Designing a helical minibinder against a YbhB/YbcL family protein

The target is a Raf kinase inhibitor-like protein of the YbhB/YbcL family, or possibly one domain of it. The site is made mostly of loops, with a strand and a helix also contributing. The binder is a helical miniprotein of 91 residues.

Target sequence: MTLELKSAAFTPGSDIPKKFTCDGPDVSPALSWSELPANTQSISLIMDDPDAPAGTWVHWVLYDLPATMRELPENVPKDRELKNSARQGSNDFGRIGYGGPCPPPGRAHRYFFKLYALDAKTNLGPGATKAELERAMKGHILAQGELMGRYKR

Starting binder sequence: QSAEEILEELREILKAIMRAAFALRDPDISRGELAYILFQIDHYERRLEREVRRARGLRDPADRREARRLVRITREAMRRLREALQRRLHQ

This is the structural model for those sequences.
Amino acid sequence: MTLELKSAAFTPGSDIPKKFTCDGPDVSPALSWSELPANTQSISLIMDDPDAPAGTWVHWVLYDLPATMRELPENVPKDRELKNSARQGSNDFGRIGYGGPCPPPGRAHRYFFKLYALDAKTNLGPGATKAELERAMKGHILAQGELMGRYKR
Amino acid sequence: QSAEEILEELREILKAIMRAAFALRDPDISRGELAYILFQIDHYERRLEREVRRARGLRDPADRREARRLVRITREAMRRLREALQRRLHQ
């Protein structure tokens, strides 16, 4: 089942504003999504860049968001655990939470925000990697959605 | 943490290093891209060393042998790649 995932900050396929990148304050963009399946128990998000020269680069790992949420605000705190009890994992910069686009100067890279509605909580502690989250999600995905933005330096 | 997870991660690390080595053959590769690959290799080295520590807990001798083989090949590939990148960046 496919979810709609949007940001007020950019339209699908368009450029991610500098505000959300290493060339600005590097805060996360606001996101919103369509209604989830009724049996959803948690929401997860992965942001990554498949265009990095030595393979996919993970920018954001977020999991166990409450199933009742329909949006994330701009500038999600870069904390291991959020006020709503959601948790954030390690990105490939070696940090917790959101790390924005920072490609080498030249070609635009595509940045994919991927949202997953799950029939269970992951049971992962803070600091999980993308690989750990994907293993925990396997067999539990009820619906998913994707938003792509581009960025060039 | 199962043997399959450790071996899969080691194979993914090696694949990434091989992709990086292939990228160096692009005649249009920029100095920014070369520097970025070096930055990515540092990340993969940290992942490799984590898997080396995890592999010490592998119980099956065949799994232990395969992990050691992958680690040896990957370390050598990383070393050669870093040397090539550093030479290119200092030209």
């Amino acid at each position: 089942m496919t979810l709609e995932l949007k940001s007020a900050a950019f339209t699908p396929g368009s450029d991610i504003p500098k505000k959300f990148t290493c060339d600005g304050p590097d805060v996360s963009p606001a996101l919103s999504w369509s209604e989830l399946p009724a049996n959803t128990q948690s929401i997860s998000l992965i942001m990554d860049d498949p265009d990095a020269p030595a393979g996919t680069w993970v920018h954001w790992v977020l999991y166990d968001l409450p199933a009742t949420m329909r949006e994330l605000p701009e500038n999600v705190p870069k904390d291991r655990e959020l006020k709503n009890s959601a948790r954030q994992g390690s990105n490939d910069f070696g940090r917790i939470g959101y790390g924005g686009p920072c490609p080498p100067p030249g070609r635009a890279h595509r940045y994919f925000f991927k949202l997953y509605a799950l029939d269970a909580k992951t049971n992962l502690g803070p600091g999980a990697t993308k690989a750990e989250l994907e293993r925990a999600m396997k067999g539990h995905i009820l619906a998913q959605g994707e938003l792509m933005g581009r960025y060039k330096r | 943490q199962s043997a399959e997870e450790i071996l899969e991660e080691l194979r993914e690390i090696l694949k990434a290093i091989m992709r990086a080595a292939f990228a160096l053959r692009d005649p249009d590769i920029s100095r920014g891209e070369l520097a970025y690959i070096l930055f990515q290799i540092d990340h993969y080295e940290r992942r490799l060393e984590r898997e080396v520590r995890r592999a010490r807990g592998l119980r099956d001798p065949a799994d232990r042998r395969e992990a050691r083989r992958l680690v040896r090949i990957t370390r050598e590939a990383m070393r050669r790649l870093r040397e090539a990148l550093q030479r290119r960046l200092h030209q």

On the target, a loop running from Pro50 through Ala52, Pro53, Ala54 and Gly55 leads to Trp57 on a strand. Other loops supply Asp92, Phe93, Pro104 and Arg107, and the helix carries Ala131, Glu132 and Arg135. The binder meets this surface with its first two helices.

All structures and binding changes here are computed predictions, not experimental observations. Each design adds mutations to the binder and is compared with the reference, the best design up to that point.

We begin with Phe39→Met/Gln40→Gly, in the binder's second helix. Phe39 rests against the target's Trp57 and Phe93, while Gln40 lies against Ala54 and Trp57 and hydrogen bonds to the backbone of Ala54 and Gly55. This design is expected to be a much weaker binder, and it cannot be placed reliably on the target. Losing an aromatic ring and a hydrogen-bonding amide together probably costs too much, and glycine also tends to loosen a helix.

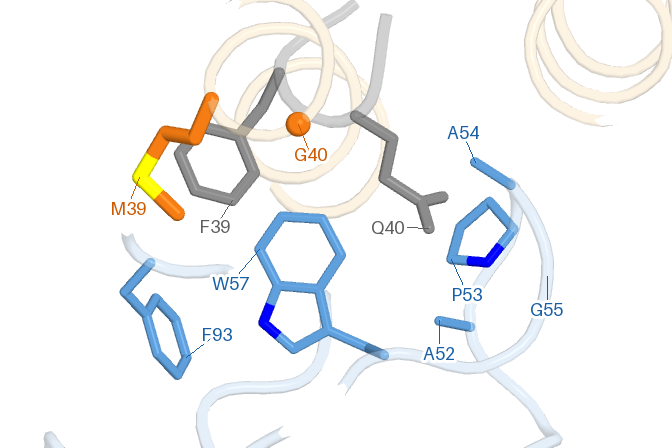
Gln40→Gly and Phe39→Met near the target's Ala54, Gly55, Trp57 and Phe93, with old side chains in gray, new ones in orange and target residues in blue. Dashes in these pictures mark polar contacts in a single prediction; the text counts only contacts that most of the models share.

The second design is Ala16→Trp/Gln40→Ile. Ala16, in the first helix, only grazes the target's Ala54, whereas Gln40 bonds to that loop's backbone. The pair is predicted to destabilize the complex greatly, and again no dependable binding mode emerges. The isoleucine side chain cannot form hydrogen bonds, and tryptophan may be too large for position 16; either could be responsible.

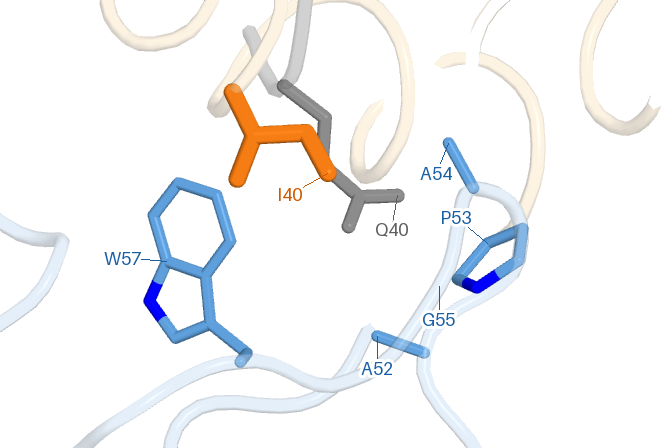
Gln40→Ile, with the variant laid onto the earlier design's pose, beside the target's Ala54, Gly55 and Trp57.

Next comes His43→Phe/Arg46→Leu. The binder's His43 sits against the target's Trp57 and Asp92, hydrogen bonding to both the side chain and backbone of the aspartate, which Arg46 just brushes. By the score, the result is far inferior. Phe43 still contacts both target residues but forms no hydrogen bonds, Leu46 has no lasting contact, and the binder's Gln40 loses its bond to Gly55. A likely cost is covering a carboxylate without giving it a polar partner.

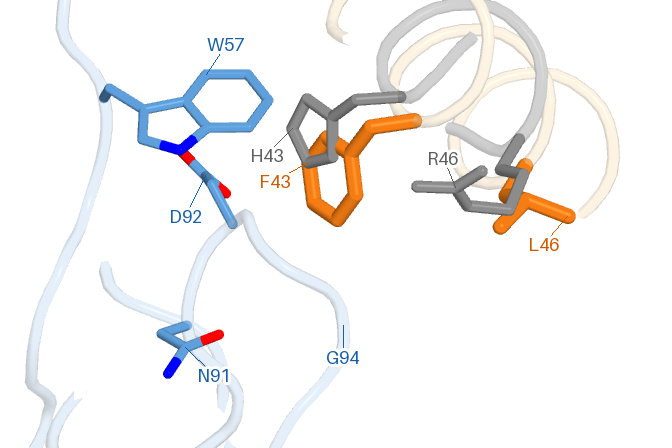
His43→Phe and Arg46→Leu beside the target's Trp57 and Asp92.

Tyr44→His changes a second-helix residue that hydrogen bonds to the backbone of the target's Ala54. The mutation is computed to be favorable, and this design becomes the reference. His44 keeps the bond, and the binder's Arg19 now reaches the backbone of the target's Pro50 and Ala52 and lies against Pro53. The smaller ring may let the loop settle more closely against both helices.

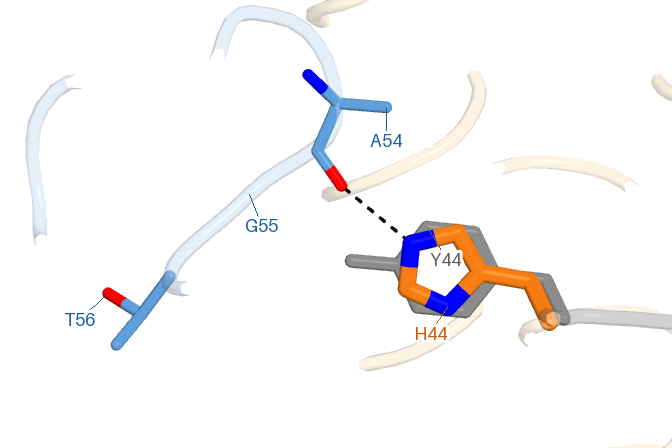
Tyr44→His beside the target's Ala54, Gly55 and Thr56.

Consider now Phe39→Glu/Gln40→Tyr/Arg54→Ala. Phe39 and Gln40 flank the target's Trp57, and the binder's Arg54 sits near a like charge, the target's Arg135. Much weaker binding is predicted, with no trustworthy placement of the binder. Any relief of repulsion is presumably outweighed by putting a charge on an aromatic patch, by replacing the amide with a bulky ring, or by both.

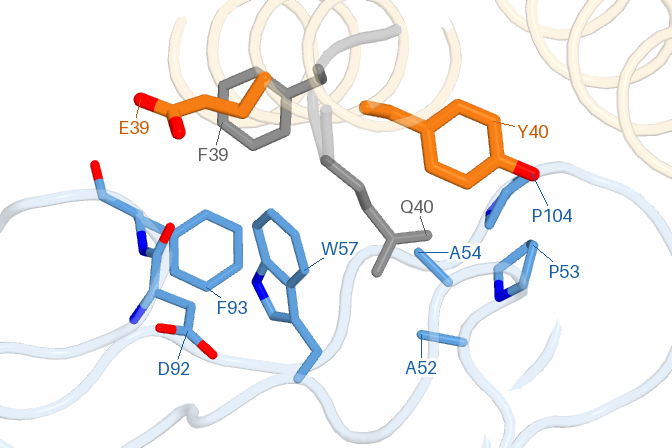
Gln40→Tyr and Phe39→Glu among the target's Ala54, Trp57, Asp92 and Phe93.

In Ala16→Arg/Arg50→Glu, the binder's Ala16 lightly touches the target's Ala54 and Gly55, and its Arg50 forms a salt bridge with the target's Glu132. The combination is computed to be highly unfavorable, and the position of the binder becomes uncertain. The charge reversal would set one acid against another, and a long arginine may crowd the loop.

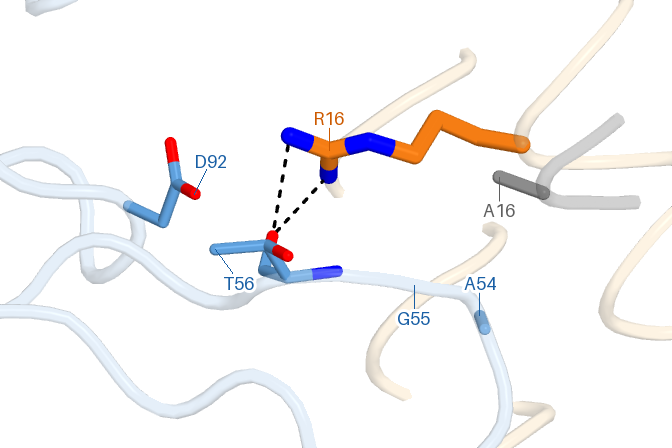
Ala16→Arg near the target's Ala54, Gly55, Thr56 and Asp92.

Ala16→Gln tests that light contact with the target's Ala54 and Gly55 on its own. It is predicted to destabilize the complex considerably. Gln16 does press against Gly55, but the binder's Arg19 loses its contact with Pro53. A long side chain here may disturb the fit of the loop, so a new contact need not be a gain.

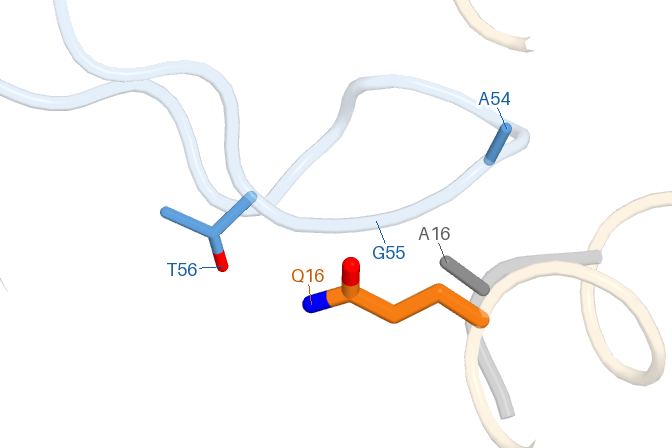
Ala16→Gln beside the target's Ala54, Gly55 and Thr56.

Glu5→Ile/Glu9→Ala/Arg54→Trp faces the target's helix. The binder's Glu5 lies against the target's Arg135 and forms a salt bridge with it, Glu9 skims Ala131, and the binder's Arg54 is close to Arg135. This design is inferior by the score. Ile5 still touches Arg135, while Ala9 and Trp54 make no sustained contact. Removing two acids near the arginine, with no replacement salt bridge, is a plausible cause.

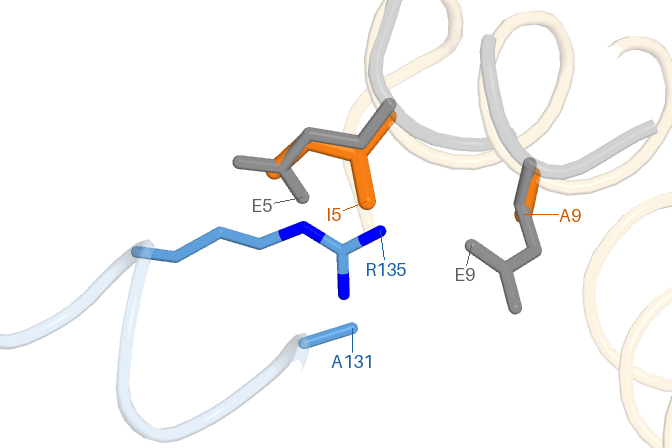
Glu5→Ile and Glu9→Ala beside the target's Ala131 and Arg135.

Phe39→Trp enlarges the binder ring that rests on the target's Trp57 and Phe93. The design is expected to be a weaker binder. Trp39 keeps the contact with Phe93 but loses Trp57, which suggests that the patch suits the shape of a phenyl ring better than that of an indole.

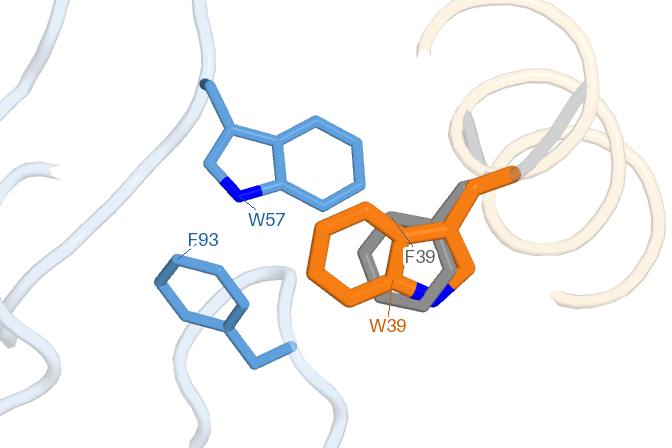
Phe39→Trp beside the target's Trp57 and Phe93.

His43→Trp makes a similar enlargement where the binder touches the target's Trp57 and hydrogen bonds to Asp92. The computed effect is strongly unfavorable. Like phenylalanine before it, tryptophan contacts both residues but supplies no hydrogen bond to Asp92. Since this mutation stands alone, it is good evidence that histidine's polar geometry matters.

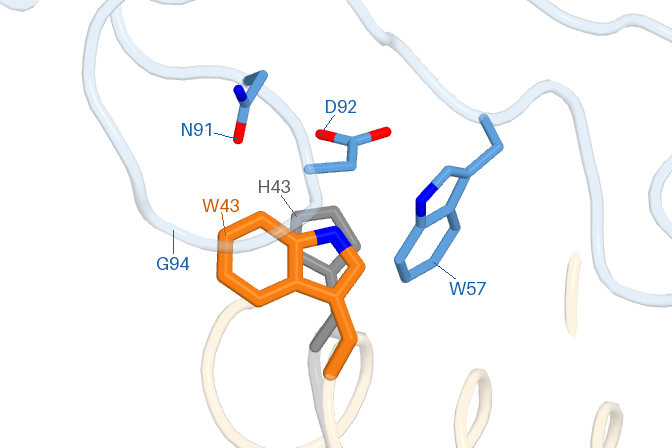
His43→Trp beside the target's Trp57 and Asp92.

Arg19→His/Glu33→Ala alters both binder helices. Arg19 bonds to the backbone of the target's Pro50 and Ala52 and lies along Pro53 and Gly55; Glu33 touches Pro104 and forms a salt bridge with Arg107. A large destabilization of the complex is predicted. His19 bonds to the backbone of Pro53 instead, and Ala33 retains only the Pro104 contact. The lost salt bridge and the shorter reach at position 19 may both contribute.

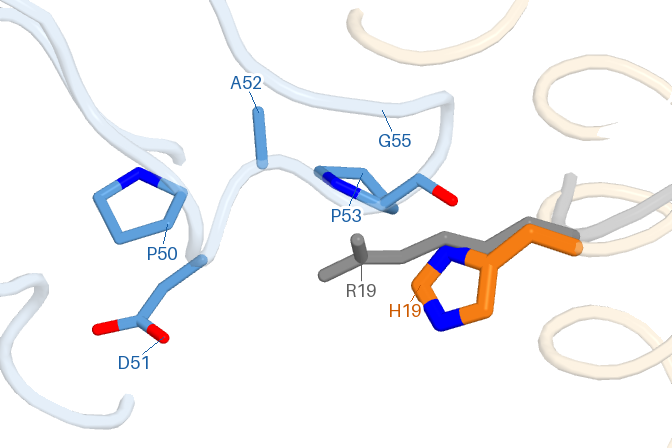
Arg19→His beside the target's Pro50, Ala52, Pro53 and Gly55.

Ala16→Tyr/Arg19→Lys/Tyr36→Ile changes three binder residues around the target's Pro50 to Gly55 loop. Ala16 grazes it, Arg19 bonds to its backbone, and Tyr36 rests on Pro53 and on the neighboring loop's Pro104. The design is expected to bind more weakly. The binder adopts another pose, in which Lys19 touches the target's Phe93 and neither Tyr16 nor Ile36 keeps a contact. The original fit seems not to survive these changes together.

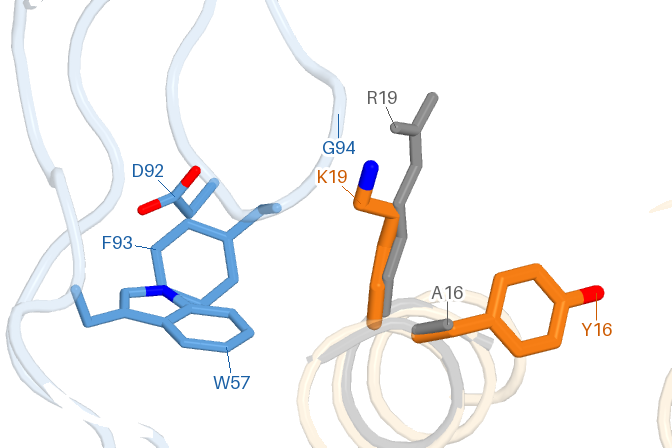
Arg19→Lys and Ala16→Tyr, with the old binder laid onto the new pose, near the target's Trp57, Asp92 and Phe93.

Ala16→Asn/Tyr36→Phe revisits two of those positions: the alanine near the target's Ala54 and Gly55, and the tyrosine on Pro53 and Pro104. This design is superior by the score and takes over as the reference. Asn16 fits against Ala54 and Gly55, and Phe36 adds the target's Ala52 to its proline contacts. Asparagine is one carbon shorter than glutamine and may fill the gap without crowding, although the gain cannot be assigned to either mutation alone.

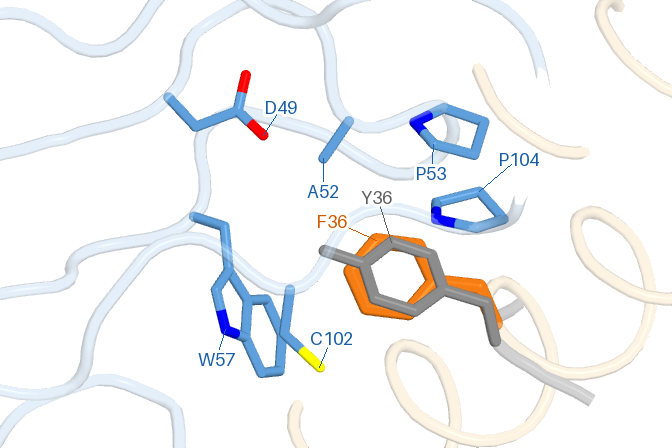
Tyr36→Phe among the target's Ala52, Pro53, Trp57 and Pro104.

Glu33→Arg/Arg50→Phe replaces the binder's salt-bridge partners for the target's Arg107 and Glu132; Glu33 also touches Pro104. The change is computed to be unfavorable. The binder shifts to a different pose, and neither new residue holds a contact. These charge pairs probably help orient the second helix, and Arg33 would face a like charge in the old arrangement.

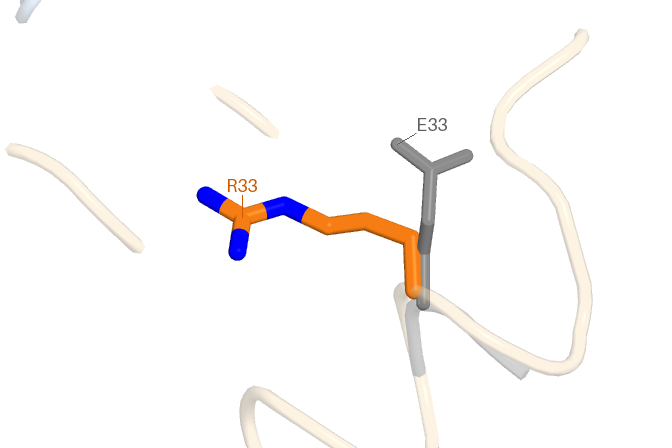
Glu33→Arg, with the old binder laid onto the new pose and no target residue near enough to be drawn.

In Ala20→Gly/Phe36→Tyr, the binder's Ala20 lies against the target's Ala54, and Phe36 against Ala52, Pro53 and Pro104. Stronger binding is predicted, and both mutations enter the reference. Gly20 only brushes Pro53 and Ala54, and the restored Tyr36 keeps the prolines but gives up Ala52. The contacts do not explain the gain, though removing a methyl group might ease the fit of the loop.

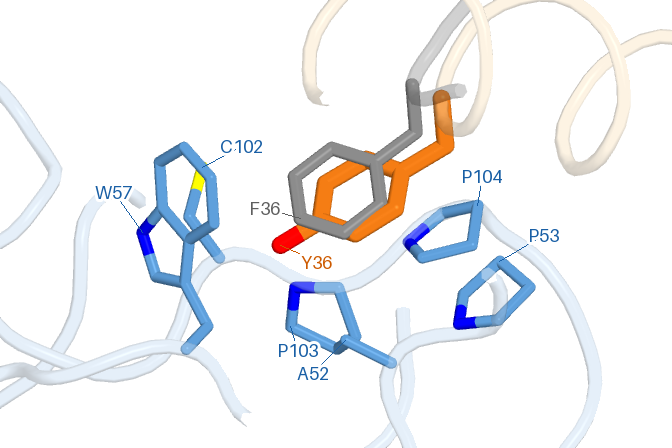
Phe36→Tyr among the target's Ala52, Pro53, Trp57 and Pro104.

Next is Glu5→Ala/Glu9→Asp/Arg47→Met. The binder's Glu5 pairs with the target's Arg135, Glu9 skims Ala131, and Arg47 has no regular partner. The set is predicted to stabilize the complex and is carried forward as the reference. Ala5 still touches Arg135, which now forms salt bridges with the binder's Asp9 and Glu8. Met47 grazes the target's Thr129, while the binder's Asn16 loses its contact with Ala54. Unlike the earlier design with Ile5 and Ala9, this one gives the arginine new acidic partners, which may account for the difference.

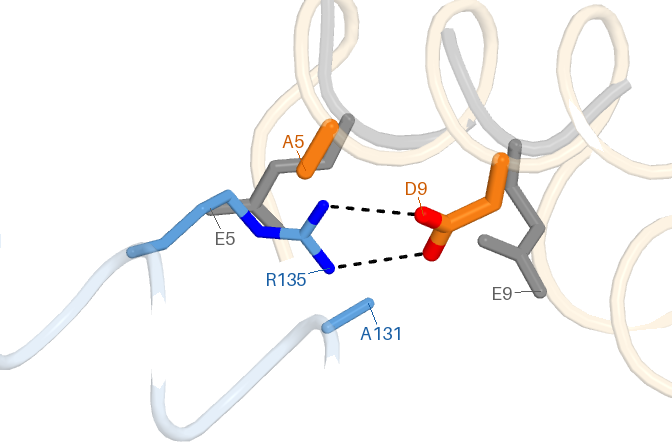
Glu5→Ala and Glu9→Asp beside the target's Ala131 and Arg135.

Arg19→Leu/Ile29→Leu/Gly32→Asp follows. The binder's Arg19 bonds to the backbone of the target's Pro50 and Ala52 and touches Gly55, Ile29 lies in a loop without a target partner, and Gly32 is just within reach of Pro104. The computed effect is roughly neutral, and the reference is kept. Leu19 lightly touches Pro53, Ala54 and Gly55, Leu29 remains out of contact, and Asp32 meets the target's Pro105. Either the arginine's hydrogen bonds are dispensable or the new contacts compensate for them.

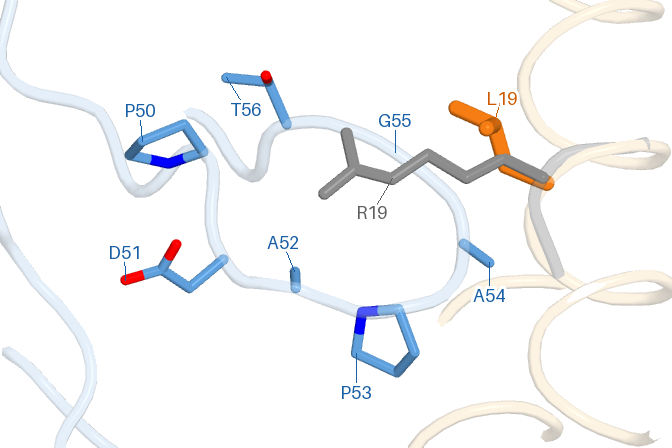
Arg19→Leu beside the target's Pro50, Ala52, Pro53, Ala54 and Gly55.

Tyr36→Met/Gln40→Trp replaces the binder ring on the target's Pro53 and Pro104, and the amide that nestles among Ala52, Ala54 and Trp57 while bonding to the backbone of Ala54 and Gly55. The design is inferior by the score. Met36 keeps the prolines and adds Trp57, Trp40 contacts Ala54, Thr56 and Trp57, and the binder's Glu33 gains Pro53. However, the hydrogen bonds at position 40 disappear, the binder's Asn16 and Arg19 leave Gly55, and Arg19 loses its bond to Pro50. Extra nonpolar contact apparently does not replace a close polar fit.

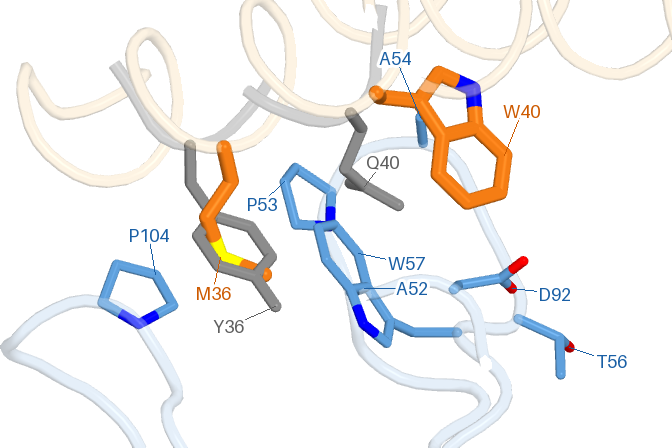
Gln40→Trp and Tyr36→Met among the target's Pro53, Ala54, Thr56, Trp57 and Pro104.

The best design overall is therefore the reference carrying Glu5→Ala/Glu9→Asp/Ala16→Asn/Ala20→Gly/Tyr44→His/Arg47→Met. It is expected to be a much stronger binder than the starting design, and its interface is modelled with confidence.

Final binder sequence: QSAEAILEDLREILKNIMRGAFALRDPDISRGELAYILFQIDHHERMLEREVRRARGLRDPADRREARRLVRITREAMRRLREALQRRLHQ

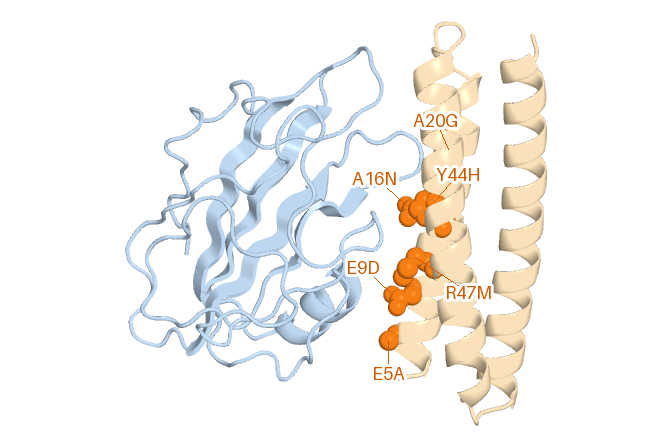
The whole final complex, with the target in pale blue, the binder in pale orange and the side chains that differ from the start as orange spheres.

For this target, the predictions favor a second helix that combines polar and aromatic side chains. The binder's Gln40 and His44 hydrogen bond to the backbone around the target's Ala54, and His43 bonds to Asp92. Phe39 covers the target's Trp57 and Phe93, while an aromatic ring at binder position 36, helped by Ile37, meets the target's prolines. Every design that replaces Phe39, Gln40 or His43 loses ground, although Gln40 is never changed alone.

On the first helix, the predictions favor short side chains facing the target's loop, such as Asn16 and Gly20, with Arg19 a useful but perhaps replaceable partner for its backbone. At the edges they favor complementary charges: the binder's Glu8 and Asp9 for the target's Arg135, its Asp26 and Glu33 for Arg107, and its Arg50 for Glu132. They disfavor long or bulky residues at binder position 16, tryptophan at 39 or 43, and exchanging the central hydrogen bonds or the outer salt bridges for nonpolar bulk.